# Antibody Fv binding to a Microbacterium PqqD family protein

Target, a PqqD family protein from Microbacterium: MSIGVAPSVGVEIADDAVYAAALPDGPIIVLRDSAQLIWQEAVGRERDQAIAAIAGLTGEAEGAISGPFHAFVDELVALGLLRED

Starting Fv, numbered sequentially along each chain: VH: DVQLQESGPSLVKPSQTLSLTCSVTGDSISSNLWSWIRKFPGNRLEYMGYVRPKGGTIYNPSLKSRISITRDTSKNQYYLDLNSVTTEDTATYYCANSVREYWGQGTLVTVSA VL: DIVLTQSPATLSVTPGNSVSLSCRASQSTDFFLHWYQQKSHESPRLLIKAATTRVSGIPSRFSGSGSGTDFTLSINSVETEDFGMYFCQQAFTGARTFGGGTKLEIK

Predicted complex (target, then binder):
């Protein structure tokens, strides 16, 4: 199952942040630092693939990444910003 | 109109397993996150964990060795098992969905010899 | 884990006046901060999700603000049905920690 941007969500990716909003009336959220990294590596990948990619980029162990990764993505799906096929 | 209702024993002895059921109507437990939360005497809330649509779970690290959340999609129910309880596990237990928009009414579980 | 500190612990207010409730996190929760109301003998009720988004059906006198570590729930013109406990919850980590609560009571 790969992670994607949810329907009717606008996204703009800048150098230092991801900006996302559920259109037309959702607030603009701003994801920086680790939140930005998780979003950018997660979209278009399955969860295990995203965790492995983040581990490669940061040098951190997958075991240390997986819990926080899952919790973060689960909340974004619950808020209607991401979806999983 | 999603409705959740907790059921199970109101009294459990120390060292035993506390087992609760949440029955859900108005939504499928295969779609959304389904959580357990408890409220201790003194109004302190603790998030216990949740089950994802595909069956994976995330638990509060403070409970990881003792907690199990499972589900039965054919009955549209999900369950809490909390092992090796002590009197400190006395609390009102709630089930809740997604971002905790819909909650059950809560069930008081007392752990006492 | 992230600790949420709510202040004040108790807030006494005359109906019609406005109040602000504070929630401070020991580490950034970004915008993953939710606010709940719980009245006696009731289940918690979600008021604000994602720091600022009022849940459908919640009166417009409730509003949320803040991000990162400092969050505020504001209630303009408190009504008698608003008295009770208010909790913040971070959903940035798997612990999904609640604050200790603020009791809003009639002065």
């Amino acid at each position: 199952m790969s992670i994607g941007v949810a329907p009717s969500v606008g996204v703009e990716i800048a150098d230092d942040a991801v900006y996302a909003a559920a259109l037309p009336d959702g607030p603009i959220i701003v994801l920086r630092d680790s939140a930005q990294l998780i979003w950018q590596e997660a979209v278009g990948r399955e969860r295990d693939q995203a965790i492995a990619a983040i581990a490669g980029l940061t040098g951190e162990a997958e075991g240390a990444i997986s819990g926080p990764f899952h919790a973060f993505v689960d909340e974004l799906v619950a808020l209607g910003l991401l979806r999983e096929d | 109109d999603v409705q959740l209702q907790e059921s199970g024993p109101s009294l459990v002895k120390p060292s035993q397993t506390l087992s609760l059921t949440c029955s859900v109507t108005g939504d499928s437990i295969s779609s959304n996150l389904w959580s357990w939360i408890r409220k201790f005497p003194g109004n302190r809330l603790e998030y216990m964990g949740y089950v994802r649509p595909k069956g994976g779970t995330i638990y509060n690290p403070s409970l990881k060795s003792r907690i199990s959340i499972t589900r039965d999609t054919s009955k549209n129910q999900y369950y809490l098992d909390l092992n090796s309880v002590t009197t400190e596990d006395t609390a009102t237990y709630y089930c809740a969905n997604s971002v905790r928009e819909y909650w059950g009414q809560g069930t008081l579980v007392t752990v006492s010899a | 884990d992230i600790v949420l500190t709510q202040s004040p612990a108790t807030l006494s207010v005359t109906p019609g006046n406005s109040v602000s409730l504070s929630c401070r996190a020991s580490q950034s929760t970004d915008f993953f901060l939710h606010w709940y109301q719980q009245k006696s003998h009731e289940s918690p009720r979600l008021l604000i999700k994602a720091a600022t988004t009022r849940v459908s059906g919640i009166p417009s006198r409730f509003s949320g603000s803040g991000s990162g570590t400092d969050f505020t729930l504001s209630i303009n013109s408190v009504e008698t049905e608003d008295f009770g406990m208010y909790f913040c919850q971070q959903a940035f980590t798997g612990a999904r920690t609640f604050g200790g609560g603020t009791k809003l009571e009639i002065k």

All structures and changes in binding described here are predictions, not measurements.

## Around target Phe72, Asp74 and Glu75

Relative to the starting design, the first incumbent, VL His34→Arg makes a poorer predicted binder. His34, in CDR-L1, hydrogen-bonds to target Glu75. Arginine could in principle pair with that acid, but the mutant has no reliable modelled complex, perhaps because the longer side chain does not fit.

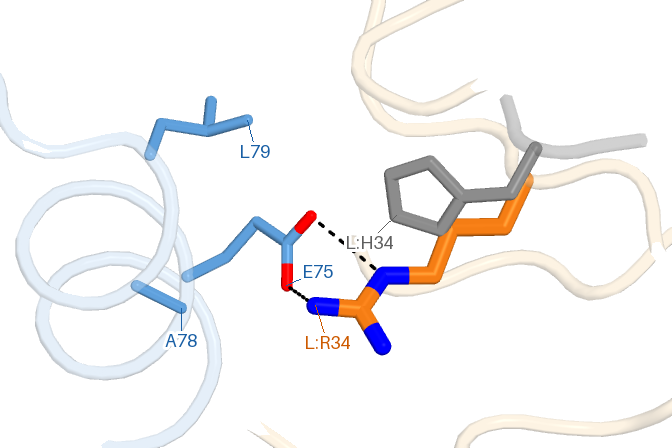
VL His34→Arg with target Glu75, Ala78 and Leu79; close-ups show the old side chain in gray, the new in orange and target residues in blue. Each close-up shows one of several predicted models, with close polar atoms joined by dashes; the description keeps to bonds found in a majority of the models.

The prediction for VH Arg52→Gly is reduced affinity. This CDR-H2 arginine lies against target Asp74 and forms a salt bridge with it, despite the like charge of target Arg47 nearby. Glycine offers neither charge nor reach, and the mutant cannot be placed on the target with confidence.

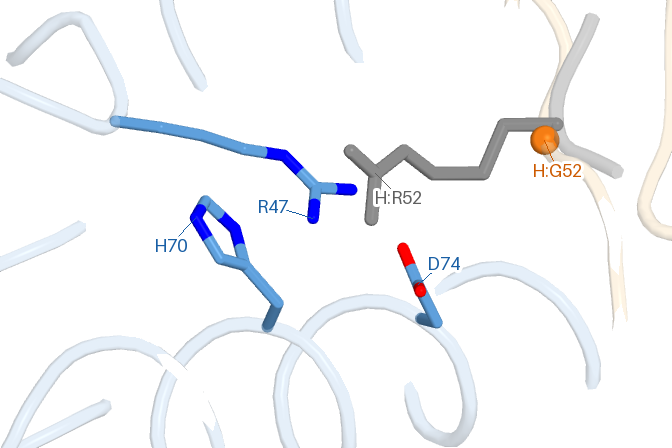
VH Arg52→Gly with target Arg47, His70 and Asp74.

Next is VL Phe32→Asn, which is predicted to diminish binding. From CDR-L1, the phenylalanine rests on target Phe72, Glu75, Leu76 and Leu79. A small polar amide probably suits this largely hydrophobic helical surface poorly, though the mutant's binding mode is too uncertain to confirm that.

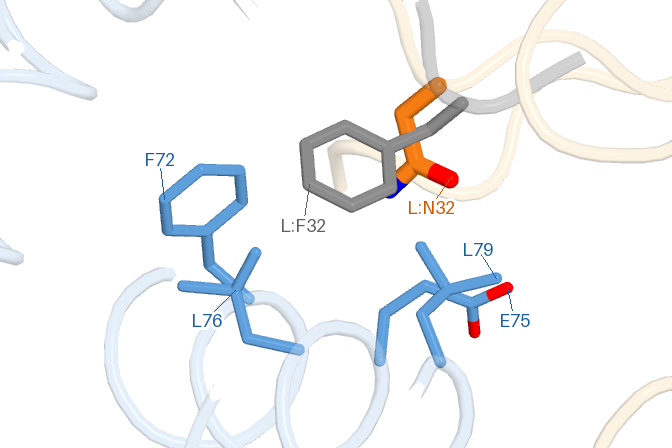
VL Phe32→Asn with target Phe72, Glu75, Leu76 and Leu79.

For VH Arg52→Tyr, the computed call is worse. Tyrosine keeps a large side chain and can donate a hydrogen bond, but cannot replace the salt bridge to target Asp74. Again no dependable complex emerges, and the starting design remains the incumbent.

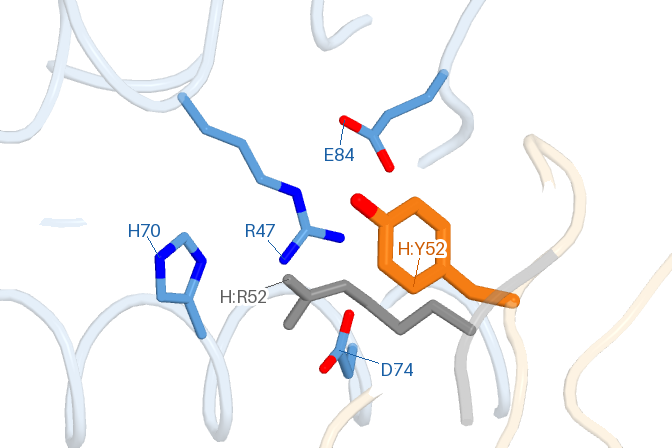
VH Arg52→Tyr with target Arg47, His70, Asp74 and Glu84.

## Along the target helix from Gly67 to Leu79

The VL Gly94→Glu mutant is predicted to have higher affinity. In CDR-L3, the glycine only grazes target Ala71, whereas glutamate reaches target Gly67. Elsewhere, target Leu79 loses VH Val99 but gains VL Lys49 and Ala50 as partners. No salt bridge appears, so the benefit may come from added surface contact and a small shift in seating. This mutant becomes the incumbent.

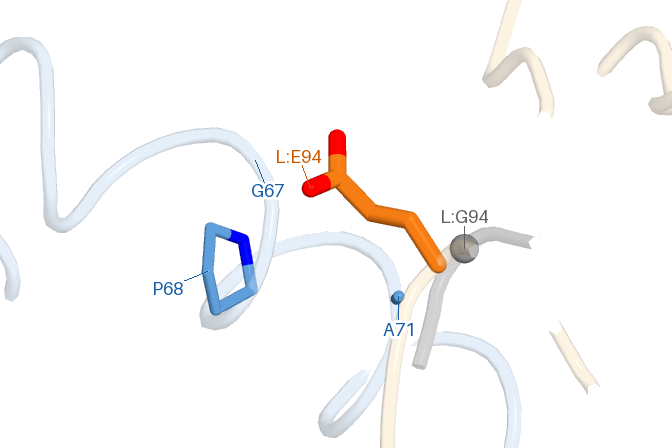
VL Gly94→Glu with target Gly67, Pro68 and Ala71.

Relative to the new incumbent, VH Ile58→Val gives an equivalent predicted binder. In this complex the CDR-H2 isoleucine only brushes target Gly67, His70 and Asp74, and valine is similarly loose against Gly67, His70 and Ala71. One carbon seems to matter little here, and Ile58 stays.

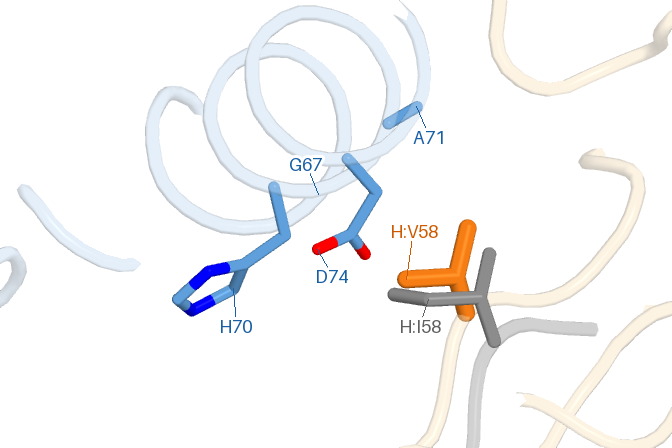
VH Ile58→Val with target Gly67, His70, Ala71 and Asp74.

The prediction for VL Phe32→Leu is a large gain in affinity. Leucine keeps the ring's contacts with target Phe72, Glu75 and Leu76 but gives up Leu79, as does VL Ala50, while VL Asp30 settles against target Ala35. These changes do not explain the size of the gain. Taken with the asparagine mutant, they suggest a site that needs a hydrophobic side chain and accommodates leucine better than an aromatic ring. Leu32 joins Glu94 in the incumbent.

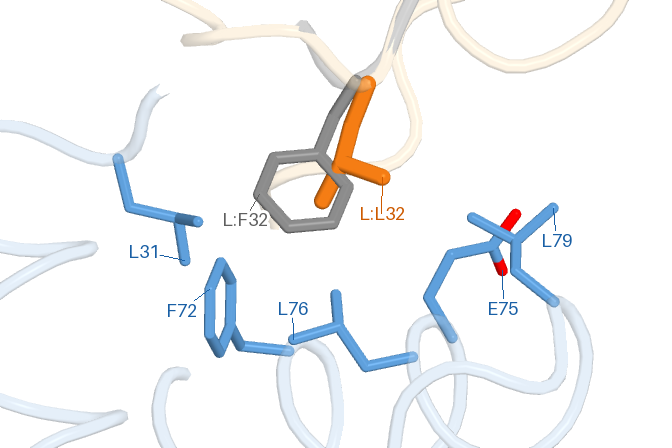
VL Phe32→Leu with target Leu31, Phe72, Glu75, Leu76 and Leu79.

With VH Arg52→Trp, predicted binding is greatly diminished. The incumbent's arginine now lies against target His70 as well as bridging to Asp74. Tryptophan removes the charge and adds rigid bulk, and its orientation on the target cannot be established. Arg52 is kept.

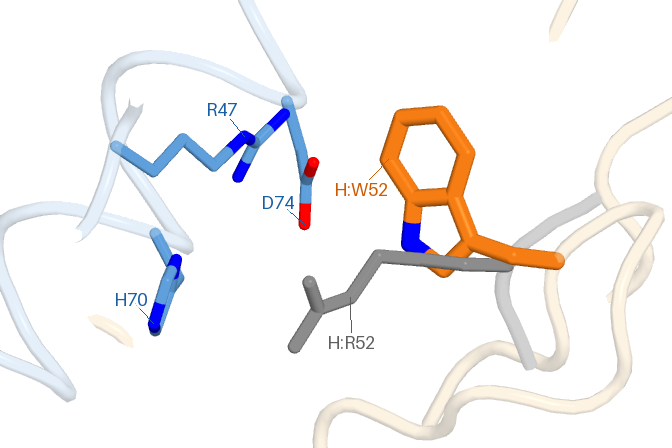
VH Arg52→Trp, laid onto the earlier design's pose, with target Arg47, His70 and Asp74.

## The rim at CDR-L2 and CDR-H3

For VL Thr53→Gln, the computed call is no real difference. The CDR-L2 threonine hardly reaches target Pro27, and the longer glutamine makes fuller contact. A polar side chain resting on this loop apparently adds little, so the substitution is not adopted.

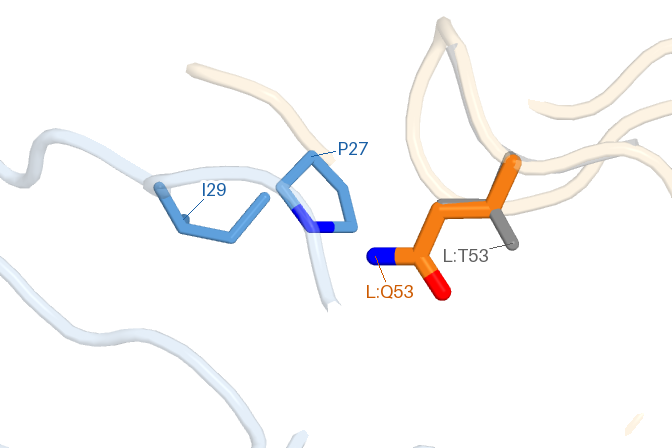
VL Thr53→Gln with target Pro27 and Ile29.

The VH Ser98→Gly mutant is predicted to preserve affinity. This CDR-H3 serine skims target Ala78, and glycine skims both Glu75 and Ala78, while VL Phe92 picks up target Ala35. The hydroxyl seems dispensable, but removing it brings no advantage and the incumbent is unchanged.

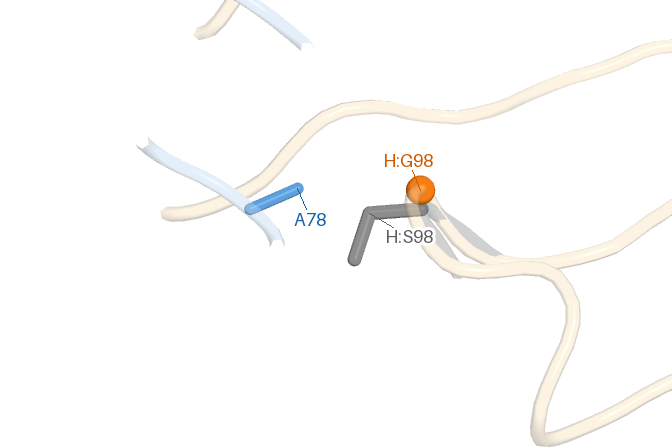
VH Ser98→Gly with target Ala78.

## The acidic pair, target Asp74 and Glu75

Relative to the incumbent, VL Arg96→His makes a poorer predicted binder. From CDR-L3, arginine lies along target Ala71 and Glu75, hydrogen-bonding to the backbone of the former and forming a salt bridge with the latter. Histidine, shorter and mostly uncharged, retains only a glancing contact with Glu75, which probably accounts for the loss.

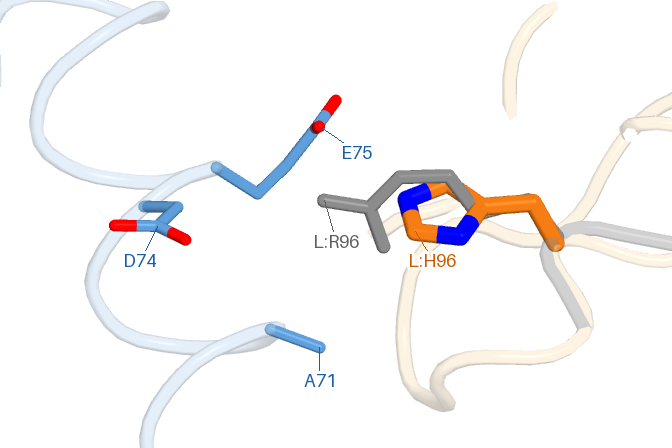
VL Arg96→His with target Ala71, Asp74 and Glu75.

The prediction for VL Arg96→Glu is sharply reduced affinity. The same interactions disappear, and a negative charge now sits close to target Glu75. VL Ala50 regains target Leu79, but this does not compensate. Repulsion plausibly explains why glutamate costs more than histidine, and Arg96 is retained.

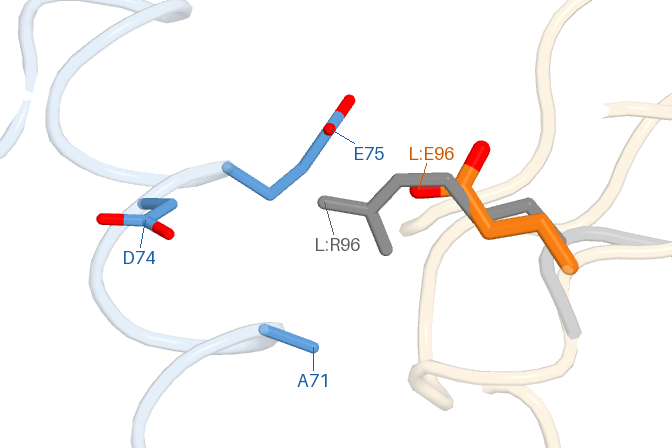
VL Arg96→Glu with target Ala71, Asp74 and Glu75.

Next is VH Arg52→Met, which is expected to diminish binding. Methionine is long and flexible like arginine, yet it loses target His70 and only just reaches Asp74. Small, aromatic and flexible neutral replacements all fare worse, suggesting that the salt bridge outweighs any repulsion from target Arg47. The arginine stays.

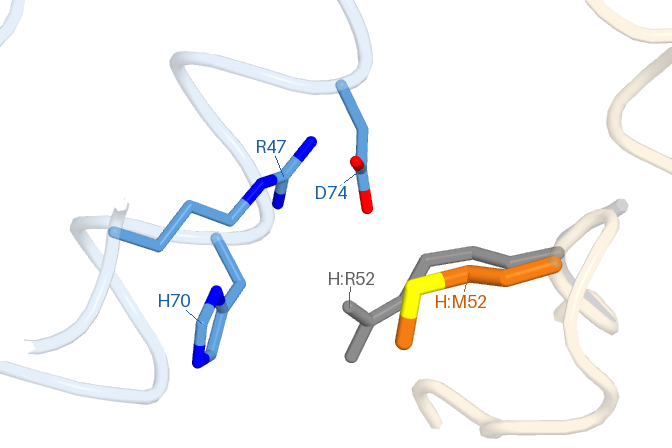
VH Arg52→Met with target Arg47, His70 and Asp74.

For VH Leu33→Ile, the computed call is about the same. Either isomer at this CDR-H1 position sits against target Asp74, so the contact appears indifferent to where the side chain branches. The incumbent keeps leucine.

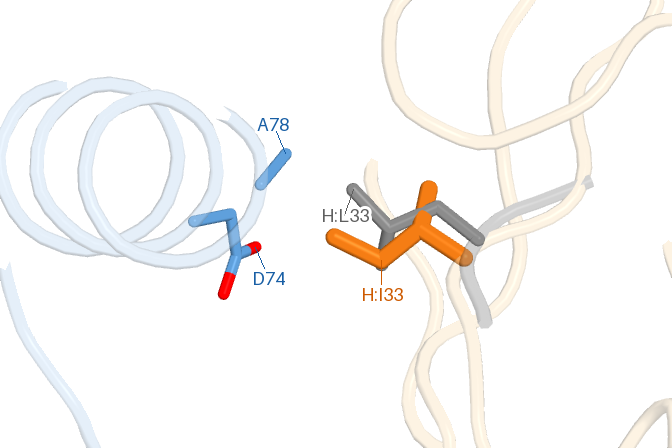
VH Leu33→Ile with target Asp74 and Ala78.

## The target's strand and its neighbours

The VL Asp30→Phe mutant is predicted to have higher affinity. The CDR-L1 aspartate touches target Ala35 and hydrogen-bonds to the backbone of target Arg32. Phenylalanine gives up that bond and lies against both residues. Elsewhere, VH Arg52 gains a hydrogen bond to target His70, VL Ala50 returns to target Leu79, and VL Leu32 loses target Glu75. Broader nonpolar contact, perhaps helped by these shifts, appears to be worth more than the lost bond. Phe30 enters the incumbent.

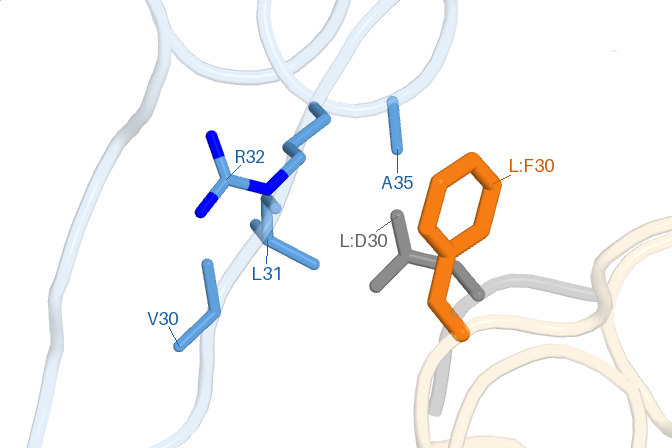
VL Asp30→Phe with target Val30, Leu31, Arg32 and Ala35.

Relative to this incumbent, VL Phe31→Leu gives a poorer predicted binder. The CDR-L1 ring spans a hydrophobic patch of target Ile29, Leu31, Leu76, Leu79 and Leu81, of which leucine holds only Ile29. Contacts gained by VL Leu32 with target Glu75 and by VL Phe92 with target Ala35 do not make up the difference. Unlike its neighbour at VL position 32, this site seems to need the larger side chain, and Phe31 stays.

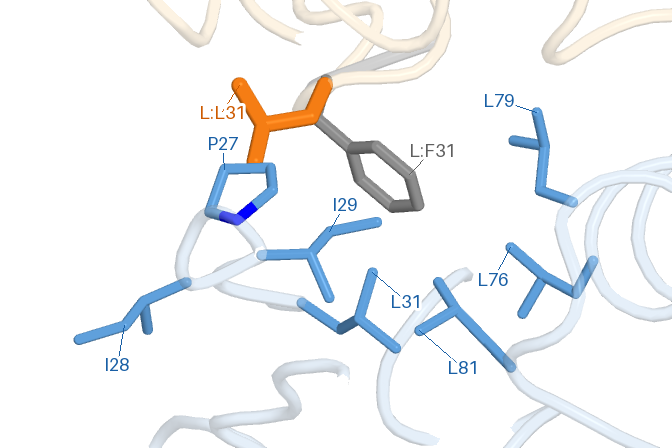
VL Phe31→Leu with target Pro27, Ile28, Ile29, Leu31, Leu76, Leu79 and Leu81.

The prediction for VL Thr53→Gln, now in the Phe30 background, is essentially unchanged affinity. Glutamine again firms up a faint contact with target Pro27, and VL Arg96 nestles closer to target Glu75. As before, extra contact yields no clear benefit, and threonine is kept.

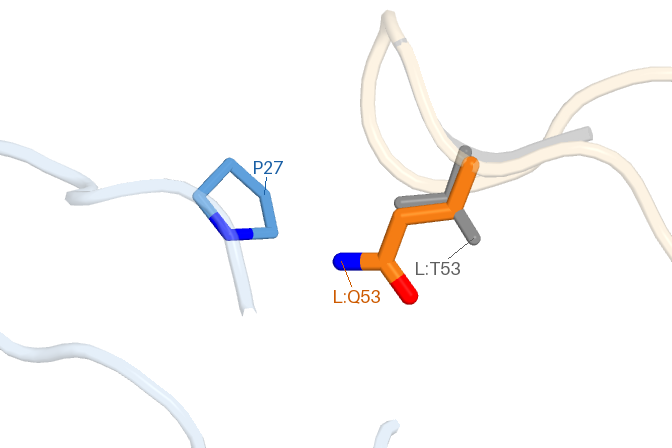
VL Thr53→Gln with target Pro27.

## CDR-H2 at target His70 and Asp74

With VH Tyr50→Phe, predicted binding is greatly diminished. The ring still lies against target Asp74, but without its hydroxyl it cannot hydrogen-bond to that residue. VH Arg52 also loses its hydrogen bond to target His70. The hydroxyl probably both satisfies a partly covered carboxylate and helps organize the neighbouring polar contacts, and Tyr50 is retained.

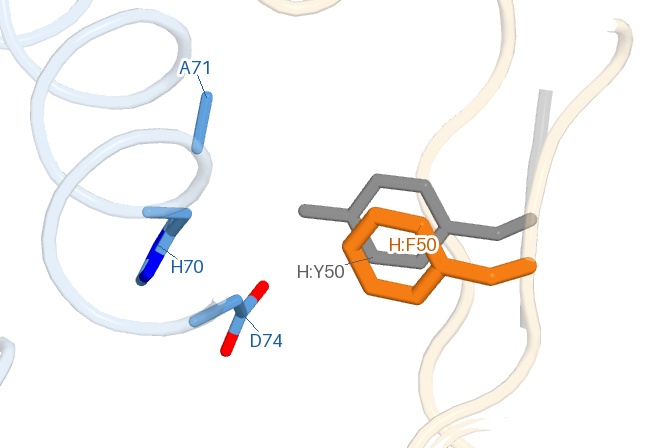
VH Tyr50→Phe with target His70, Ala71 and Asp74.

## The whole interface

The best design carries VL Asp30→Phe, Phe32→Leu and Gly94→Glu, with VH unchanged. It is predicted to bind far better than the starting design, and its interface is modelled with confidence.

Final Fv: VH: DVQLQESGPSLVKPSQTLSLTCSVTGDSISSNLWSWIRKFPGNRLEYMGYVRPKGGTIYNPSLKSRISITRDTSKNQYYLDLNSVTTEDTATYYCANSVREYWGQGTLVTVSA VL: DIVLTQSPATLSVTPGNSVSLSCRASQSTFFLLHWYQQKSHESPRLLIKAATTRVSGIPSRFSGSGSGTDFTLSINSVETEDFGMYFCQQAFTEARTFGGGTKLEIK

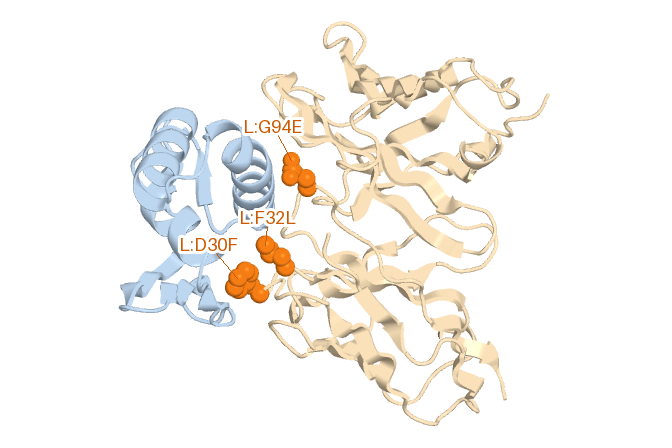
The final complex, with the target in pale blue, the binder in pale orange and side chains that differ from the start as orange spheres.

The predictions favor specific polar partners for the target's acidic pair. Target Asp74 is best served by the hydroxyl of VH Tyr50 and the positive charge of VH Arg52. Target Glu75 is best served by a salt bridge from VL Arg96 and a hydrogen bond from VL His34. Removing these groups is disfavored, especially if an acid takes the place of VL Arg96. Nor is added positive charge enough in itself, as arginine at VL position 34 shows.

On the adjacent surface, the predictions favor hydrophobic side chains sized to each site: phenylalanine at VL position 30 over target Arg32 and Ala35, phenylalanine at VL position 31 across the isoleucine and leucine patch, and leucine at VL position 32 against target Phe72 and Leu76. A smaller side chain at 31 or a polar one at 32 is best avoided. At VL position 94, glutamate reaching target Gly67 is preferred to glycine. VH positions 33, 58 and 98 and VL position 53 tolerate the modest substitutions tried, but offer no clear predicted gain.